# Tuning a minibinder against a bacterial NIPSNAP domain-containing protein

The target is a NIPSNAP domain-containing protein from bacteria.

Target sequence: MLLIRDVFTTKPGKAGELAKKFKQTILFMEKEGFKNAKVMTDIVGKYWTVVLQYETDDFGRFEKEVRGFTSKPEVKEIMKDYMSLVEGGYREVFKLE

Starting binder: SMEGMTVPQLFGATGPISFVDDEEERSKTLVEIYRLIVKKADEEGSEEQRELIRSLVRSVAEYAAEEDPEYAAQILALLQ

Computed backbone of the complex, before any changes:
Amino acid sequence: MLLIRDVFTTKPGKAGELAKKFKQTILFMEKEGFKNAKVMTDIVGKYWTVVLQYETDDFGRFEKEVRGFTSKPEVKEIMKDYMSLVEGGYREVFKLE
Amino acid sequence: SMEGMTVPQLFGATGPISFVDDEEERSKTLVEIYRLIVKKADEEGSEEQRELIRSLVRSVAEYAAEEDPEYAAQILALLQ
């Protein structure tokens, strides 16, 4: 089982907006096969951080699931121009032991 | 810019790109990231690391083959 953690640094004051976008997409994520999807923002840590975390059992399957998820018209509309909110980000992949 | 990144950093860079709504731009960027990942694994990795990385990238192509055969073919070409 793999845990995927997508960490985003938003522009100042934009973390809530990005978090809202990800929360609006959670049901679509789960329908596509993402498990235990969570959206988090910083309480203590780097300011304007949004984390999207979920689980999958295979990296190749995960990549296909992301493409399937982001191809949905509802998701495209929600995520349109989302990069304008973001200054940077990275992905971490963990093996659950 | 990406030429200086390590293999883990290159895998990390797939994150933000994955959610870009322009499917063609996303696929093109992902193929380039995977190209660099395979290149660095081949040049700098142990045999075990190289085989692991190539296996992960092959899995991407295998899962994509039915719905996105052109993308799958581009990924497979990196492993030749």

All structures and outcomes here are computed, with nothing measured in a lab.

## Around target Glu63, Arg91 and Asp58

The first mutant, Tyr71Phe, leaves predicted affinity about where it starts. Without its hydroxyl, the binder's ring loses its hydrogen bond and packing with target Glu63 but still rests on Arg67. That bond appears dispensable, and the starting design remains the running best.

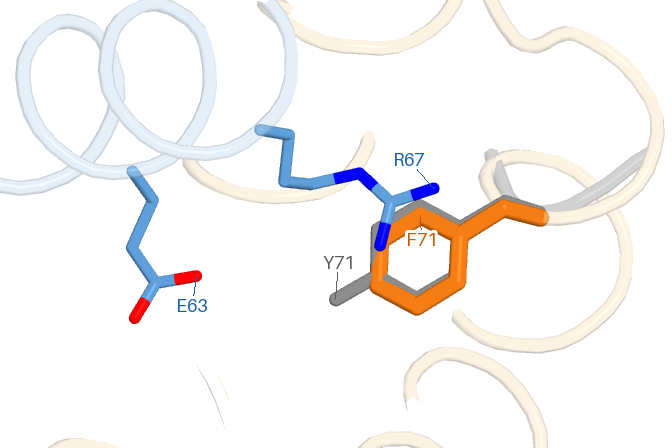
Tyr71Phe beside target Glu63 and Arg67, with the old side chain in gray, the new one in orange and target residues in blue. Here and below, any dashes link polar atoms that lie close in one sampled model; the text counts only contacts that most of the models share.

Gly12Asn is predicted to impair binding. The binder's glycine shares a backbone hydrogen bond with target Arg91, and a side chain may crowd so close an approach. The mutant cannot be placed reliably, so this is only a guess.

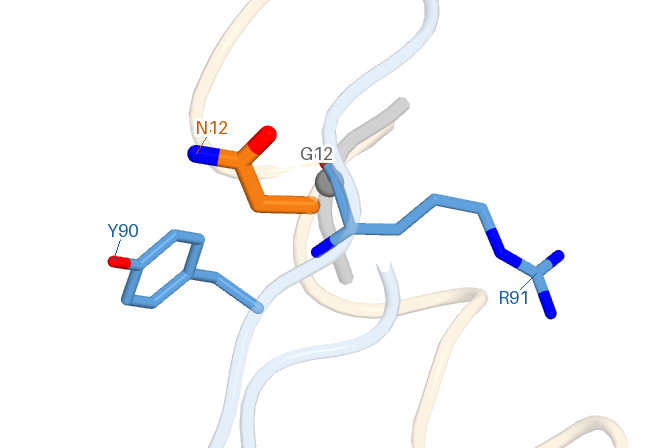
Gly12Asn, with target Tyr90 and Arg91.

With Asp21Glu + Tyr63His, predicted affinity rises sharply. The longer glutamate adds a salt bridge to the existing packing against target Lys76. The histidine gives up tyrosine's contact with target Lys64, stays against Asp58, Gly60 and Arg61, and gains a hydrogen bond to Asp58.

In the first helix, binder Pro8 replaces Gly12 as the backbone partner of target Arg91, which now also touches binder Phe11. Better polar pairing may explain the gain, though neither change is tested alone. Both are carried forward in the new running best.

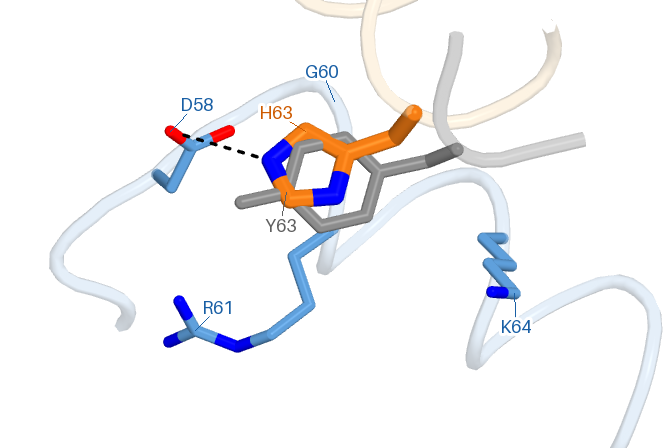
Tyr63His among target Asp58, Gly60, Arg61 and Lys64.

## The target surface from Thr70 to Arg91

Gln9Glu + Glu21Phe lowers predicted affinity. Binder position 9 loses its faint contact with target Gly89 and Tyr90. The phenylalanine spreads across target Thr70, Val75, Lys76, Met79 and Tyr82, but cannot keep the salt bridge. The binder shifts, and the backbone bond to target Arg91 returns to binder Gly12. The new ring may be competing for the patch that binder Phe19 already covers.

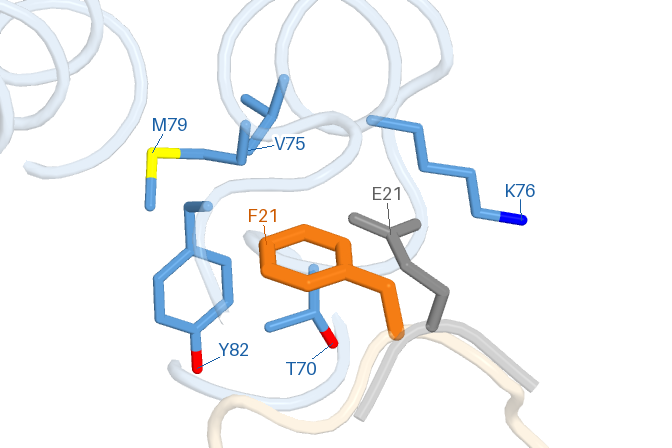
Glu21Phe with target Thr70, Val75, Lys76, Met79 and Tyr82, the old binder overlaid on the new pose.

Predicted affinity also falls for Phe19Ile + Tyr71Phe. Binder Phe19 lies against target Thr70, Val75, Met79 and Tyr82, a largely hydrophobic patch, whereas neither new side chain holds a lasting contact. The binder moves, and its Pro16 and Ser18 leave target Met83 and Thr70, respectively. Since Tyr71Phe is neutral in the starting design, the shorter, branched isoleucine is the likelier cause.

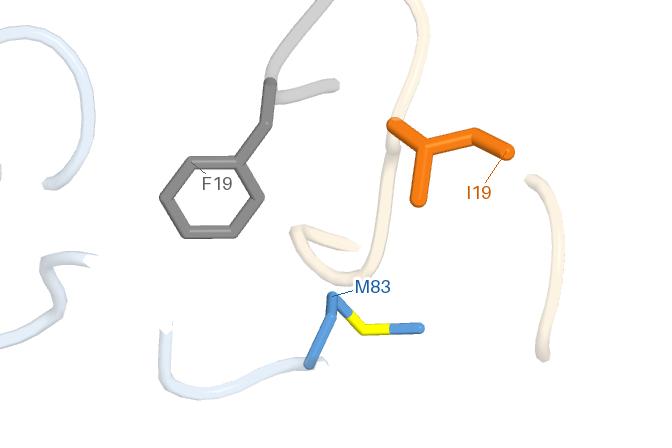
Phe19Ile with target Met83, the old binder overlaid on the new pose.

Phe19Gln + Glu21Arg is predicted to impair binding severely. Glutamine retains only target Thr70 from the ring's patch, while arginine merely grazes target Lys76, placing a like charge where the salt bridge was. Binder Ser18 also lets go of target Thr70. Lost hydrophobic packing and lost charge pairing could both contribute.

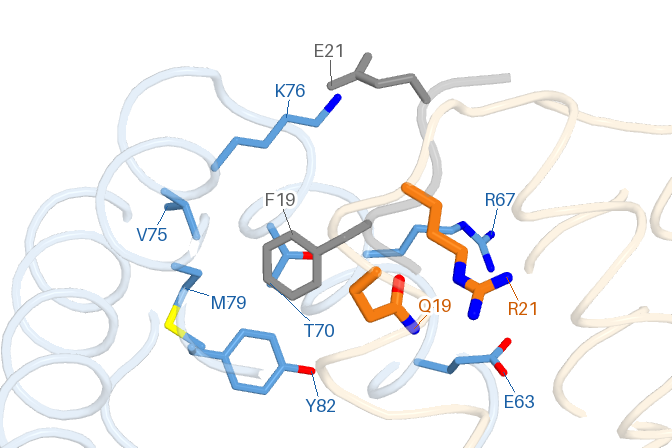
Phe19Gln + Glu21Arg, with target residues including Thr70, Val75, Lys76, Met79 and Tyr82.

For Pro8Ile, predicted affinity is far lower. The proline rests on target Tyr90 and bonds to the backbone of Arg91, and isoleucine does neither. Binder Gly12 resumes the backbone bond, while binder Phe11 and Thr14 lose their hold on target Arg91. Proline's rigid ring probably helps seat the first helix against this strand.

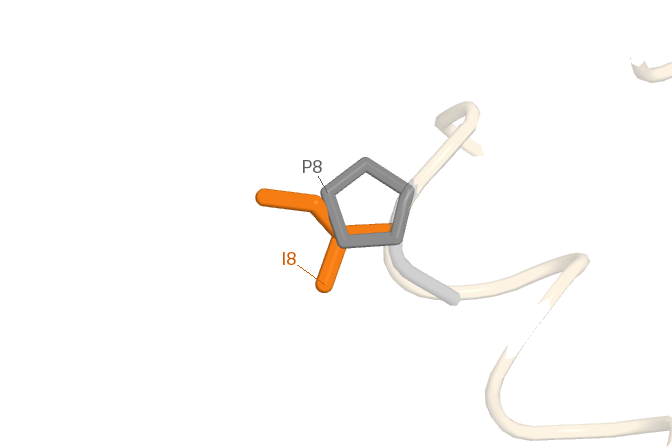
Pro8Ile, with the old binder overlaid on the new pose and no target residue near enough to draw.

Ser18Asn makes little difference to predicted affinity and is not kept. Asparagine preserves the packing and backbone hydrogen bond with target Thr70 and also reaches Val66, so a slightly larger neutral group seems to fit. Elsewhere, binder Glu67 loses its salt bridge to target Lys64.

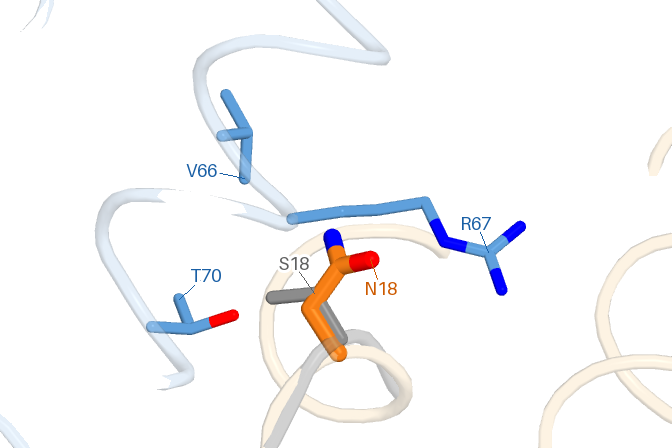
Ser18Asn beside target Val66, Arg67 and Thr70.

## The target helix at Phe59 and the strand at Tyr90

Pro16Ala + His63Thr likewise holds predicted affinity steady. Alanine gives up proline's packing against target Met83 and only brushes Tyr82. Threonine trades the hydrogen bond to target Asp58 for one to the backbone of Arg61, and lies against Gly60 and Lys64. These contacts may compensate for those lost, but the running best stays as it is.

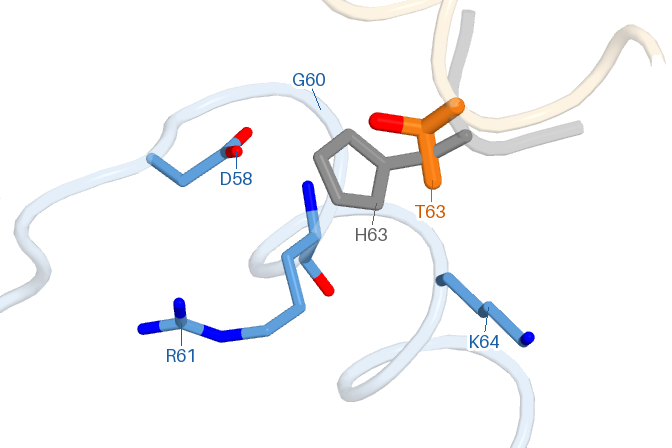
His63Thr among target Asp58, Gly60, Arg61 and Lys64.

On its own, Gln9Glu has no clear effect on predicted binding. Either side chain only skims target Gly89 and Tyr90. This points to Glu21Phe as the damaging change in their earlier pairing.

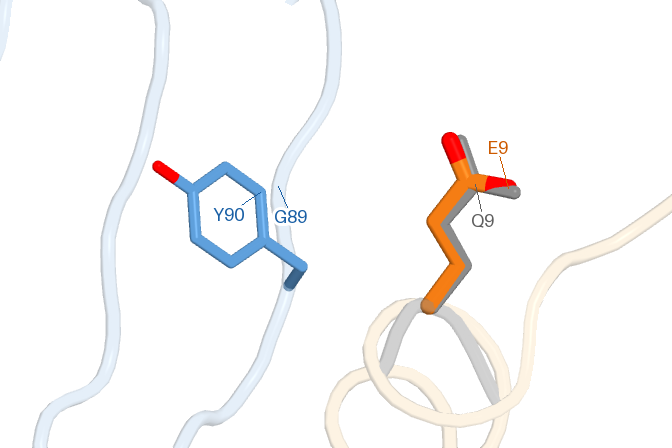
Gln9Glu near target Gly89 and Tyr90.

Predicted affinity falls steeply with Gln9Trp + Val60Lys. In the running best, Gln9 is peripheral, while Val60 sits against target Phe59 and Glu63. Forcing a long, charged lysine against that aromatic ring could be costly. However, the mutant has no dependable modelled placement, and the bulky tryptophan may share the blame.

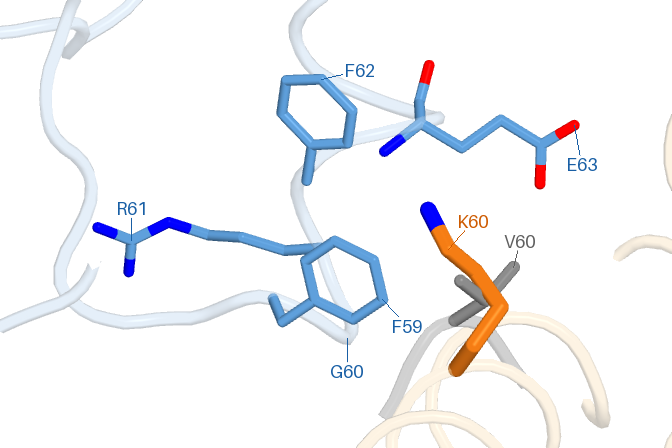
Val60Lys, with target Phe59, Gly60, Arg61, Phe62 and Glu63.

Phe11Tyr + Arg26Asn also gives a much lower predicted affinity. Tyrosine keeps the ring's contacts with target Phe59 and Arg91. Asparagine replaces a like-charge encounter with target Arg67 by a hydrogen bond, and binder Ser27 bonds there too. These seemingly favorable contacts do not explain the drop. Binder Leu56 does part from target Val93, so the added hydroxyl might disturb the hydrophobic packing nearby.

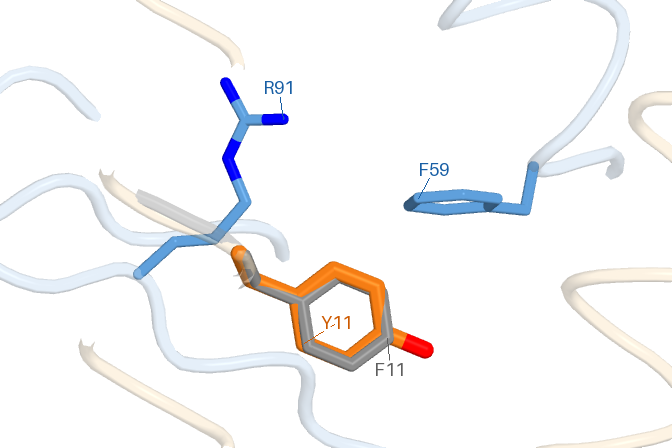
Phe11Tyr beside target Phe59 and Arg91.

## The patches at target Tyr82 and Asp58

Phe19His is predicted to impair binding. Histidine still meets target Thr70 and Tyr82 but loses Val75 and Met79. As the only change in this mutant, it suggests that a smaller, more polar ring serves those hydrophobic side chains poorly.

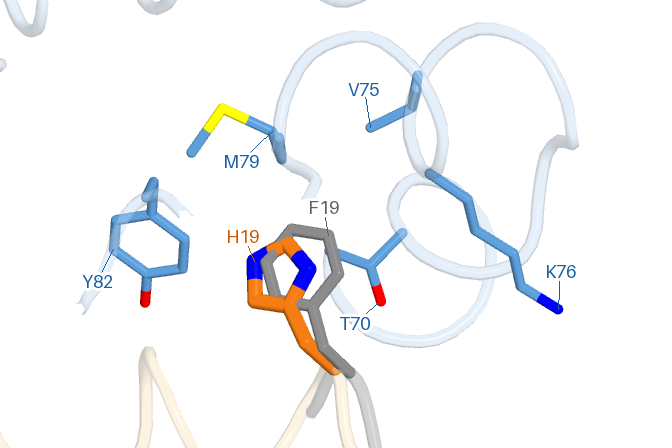
Phe19His with target Thr70, Val75, Lys76, Met79 and Tyr82.

With Ser59Glu, predicted affinity falls. The binder's serine hydrogen bonds to the backbone of target Gly60. Glutamate bonds to the backbone at both Phe59 and Gly60, but brings its negative charge close to target Asp58, and binder Leu56 again leaves target Val93. Repulsion and lost packing plausibly outweigh the added bonding.

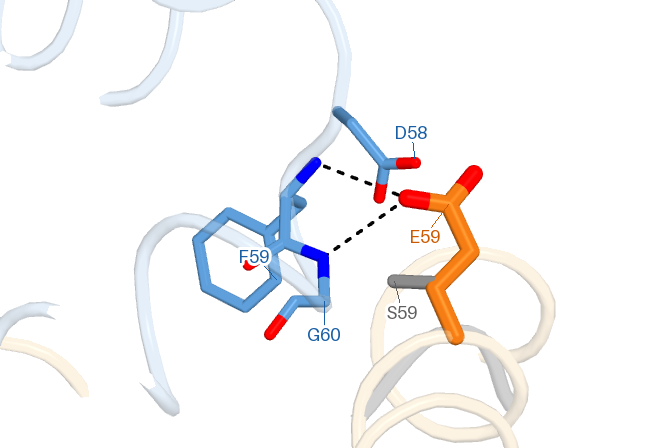
Ser59Glu beside target Asp58, Phe59 and Gly60.

Ser18Asp brings a large fall in predicted affinity. Aspartate keeps the backbone bond to target Thr70, packs against Val66 and forms a salt bridge with Arg91, yet it sits near the negative target Glu63. The binder shifts, losing its Pro8 contacts and the packing of its Phe11 against target Arg91. Because the similarly sized asparagine is tolerated, charge is the likely problem.

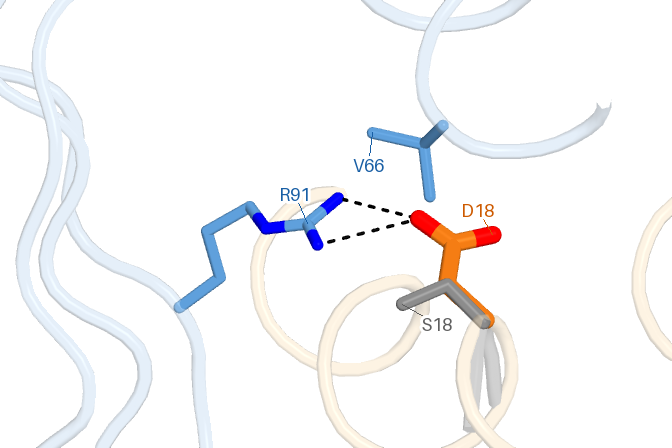
Ser18Asp with target Val66 and Arg91, the old binder overlaid on the new pose.

Predicted affinity is lower for Ser59Gly + His63Asp. Glycine has no hydroxyl to bond with target Gly60. Aspartate bonds to the backbone of target Arg61, as threonine does, but confronts Asp58 with a like charge where histidine offers a hydrogen bond. Binder Leu56 also loses target Val93. Either change could be responsible.

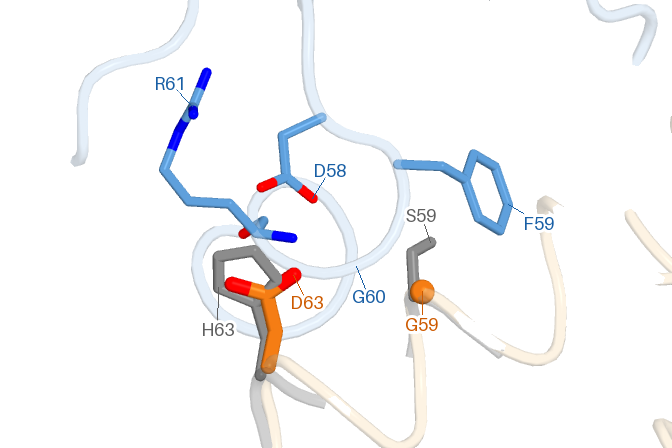
Ser59Gly + His63Asp, with target Asp58, Phe59, Gly60 and Arg61.

Gly15Phe is predicted to improve binding. The binder's glycine hardly reaches target Tyr82, whereas the new ring nestles against target Phe8, Phe22 and Tyr82. It appears to fill an aromatic hollow without displacing other contacts. This mutant becomes the running best.

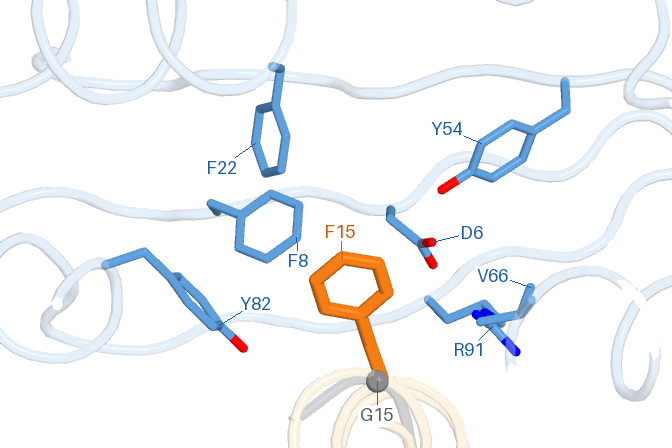
Gly15Phe among target residues including Phe8, Phe22 and Tyr82.

On that background, Phe19Lys + Glu67Tyr lowers predicted affinity. Lysine abandons the ring's patch for target Met83, and tyrosine touches target Lys64 without glutamate's salt bridge. Binder Phe15 trades its packing on target Phe22 and Tyr82 for Asp6 and Gly89, and binder Thr14 loses its bond to target Arg91. The result fits a preference for phenylalanine at position 19, though the changes are not separated.

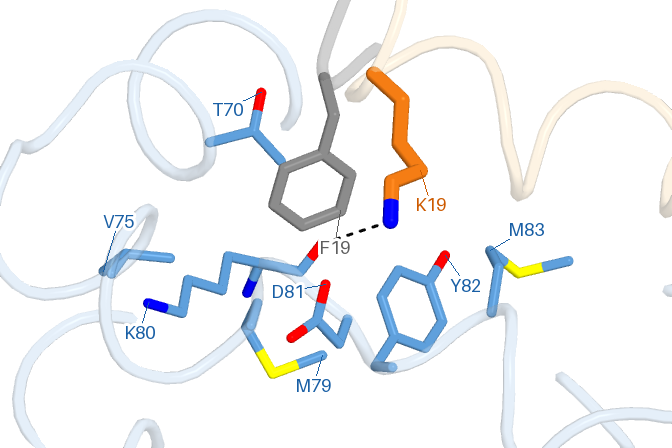
Phe19Lys with target residues including Thr70, Val75, Met79, Tyr82 and Met83.

## The whole interface

The best design overall carries Gly15Phe + Asp21Glu + Tyr63His, and its predicted affinity is far higher than that of the start.

Final binder: SMEGMTVPQLFGATFPISFVEDEEERSKTLVEIYRLIVKKADEEGSEEQRELIRSLVRSVAEHAAEEDPEYAAQILALLQ

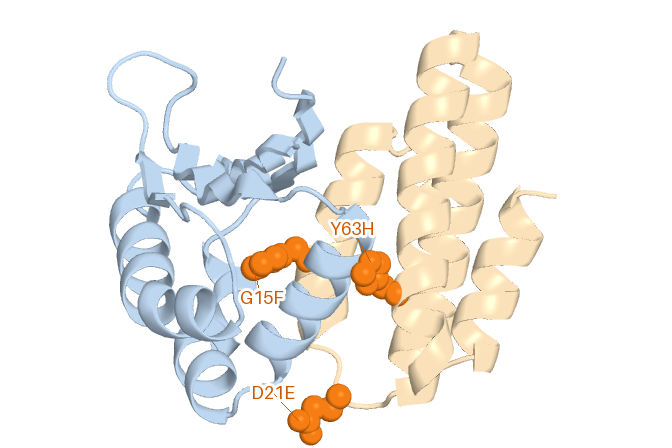
The final complex, with the target in pale blue, the binder in pale orange and the side chains that differ from the start as orange spheres.

The predictions favor a binder whose first helix carries Pro8 against target Tyr90 and Arg91, Phe15 among target Phe8, Phe22 and Tyr82, and Phe19 over target Val75 and Met79. They also favor a small, neutral polar residue at binder position 18, beside target Thr70, and serine over glutamate at position 59, beside target Gly60.

With less certainty, because the evidence comes from paired changes, they favor binder glutamates at 21 and 67 facing target Lys76 and Lys64, nonpolar Phe11 and Val60 against target Phe59, and a hydrogen-bonding histidine or threonine at binder position 63. Binder positions 9, 16 and 71 show some tolerance.

The predictions disfavor acidic side chains near target Asp58 or Glu63, smaller or more polar replacements for binder Phe19, and changes that pull binder Pro8 off the target strand, even when they add a salt bridge or extra packing elsewhere.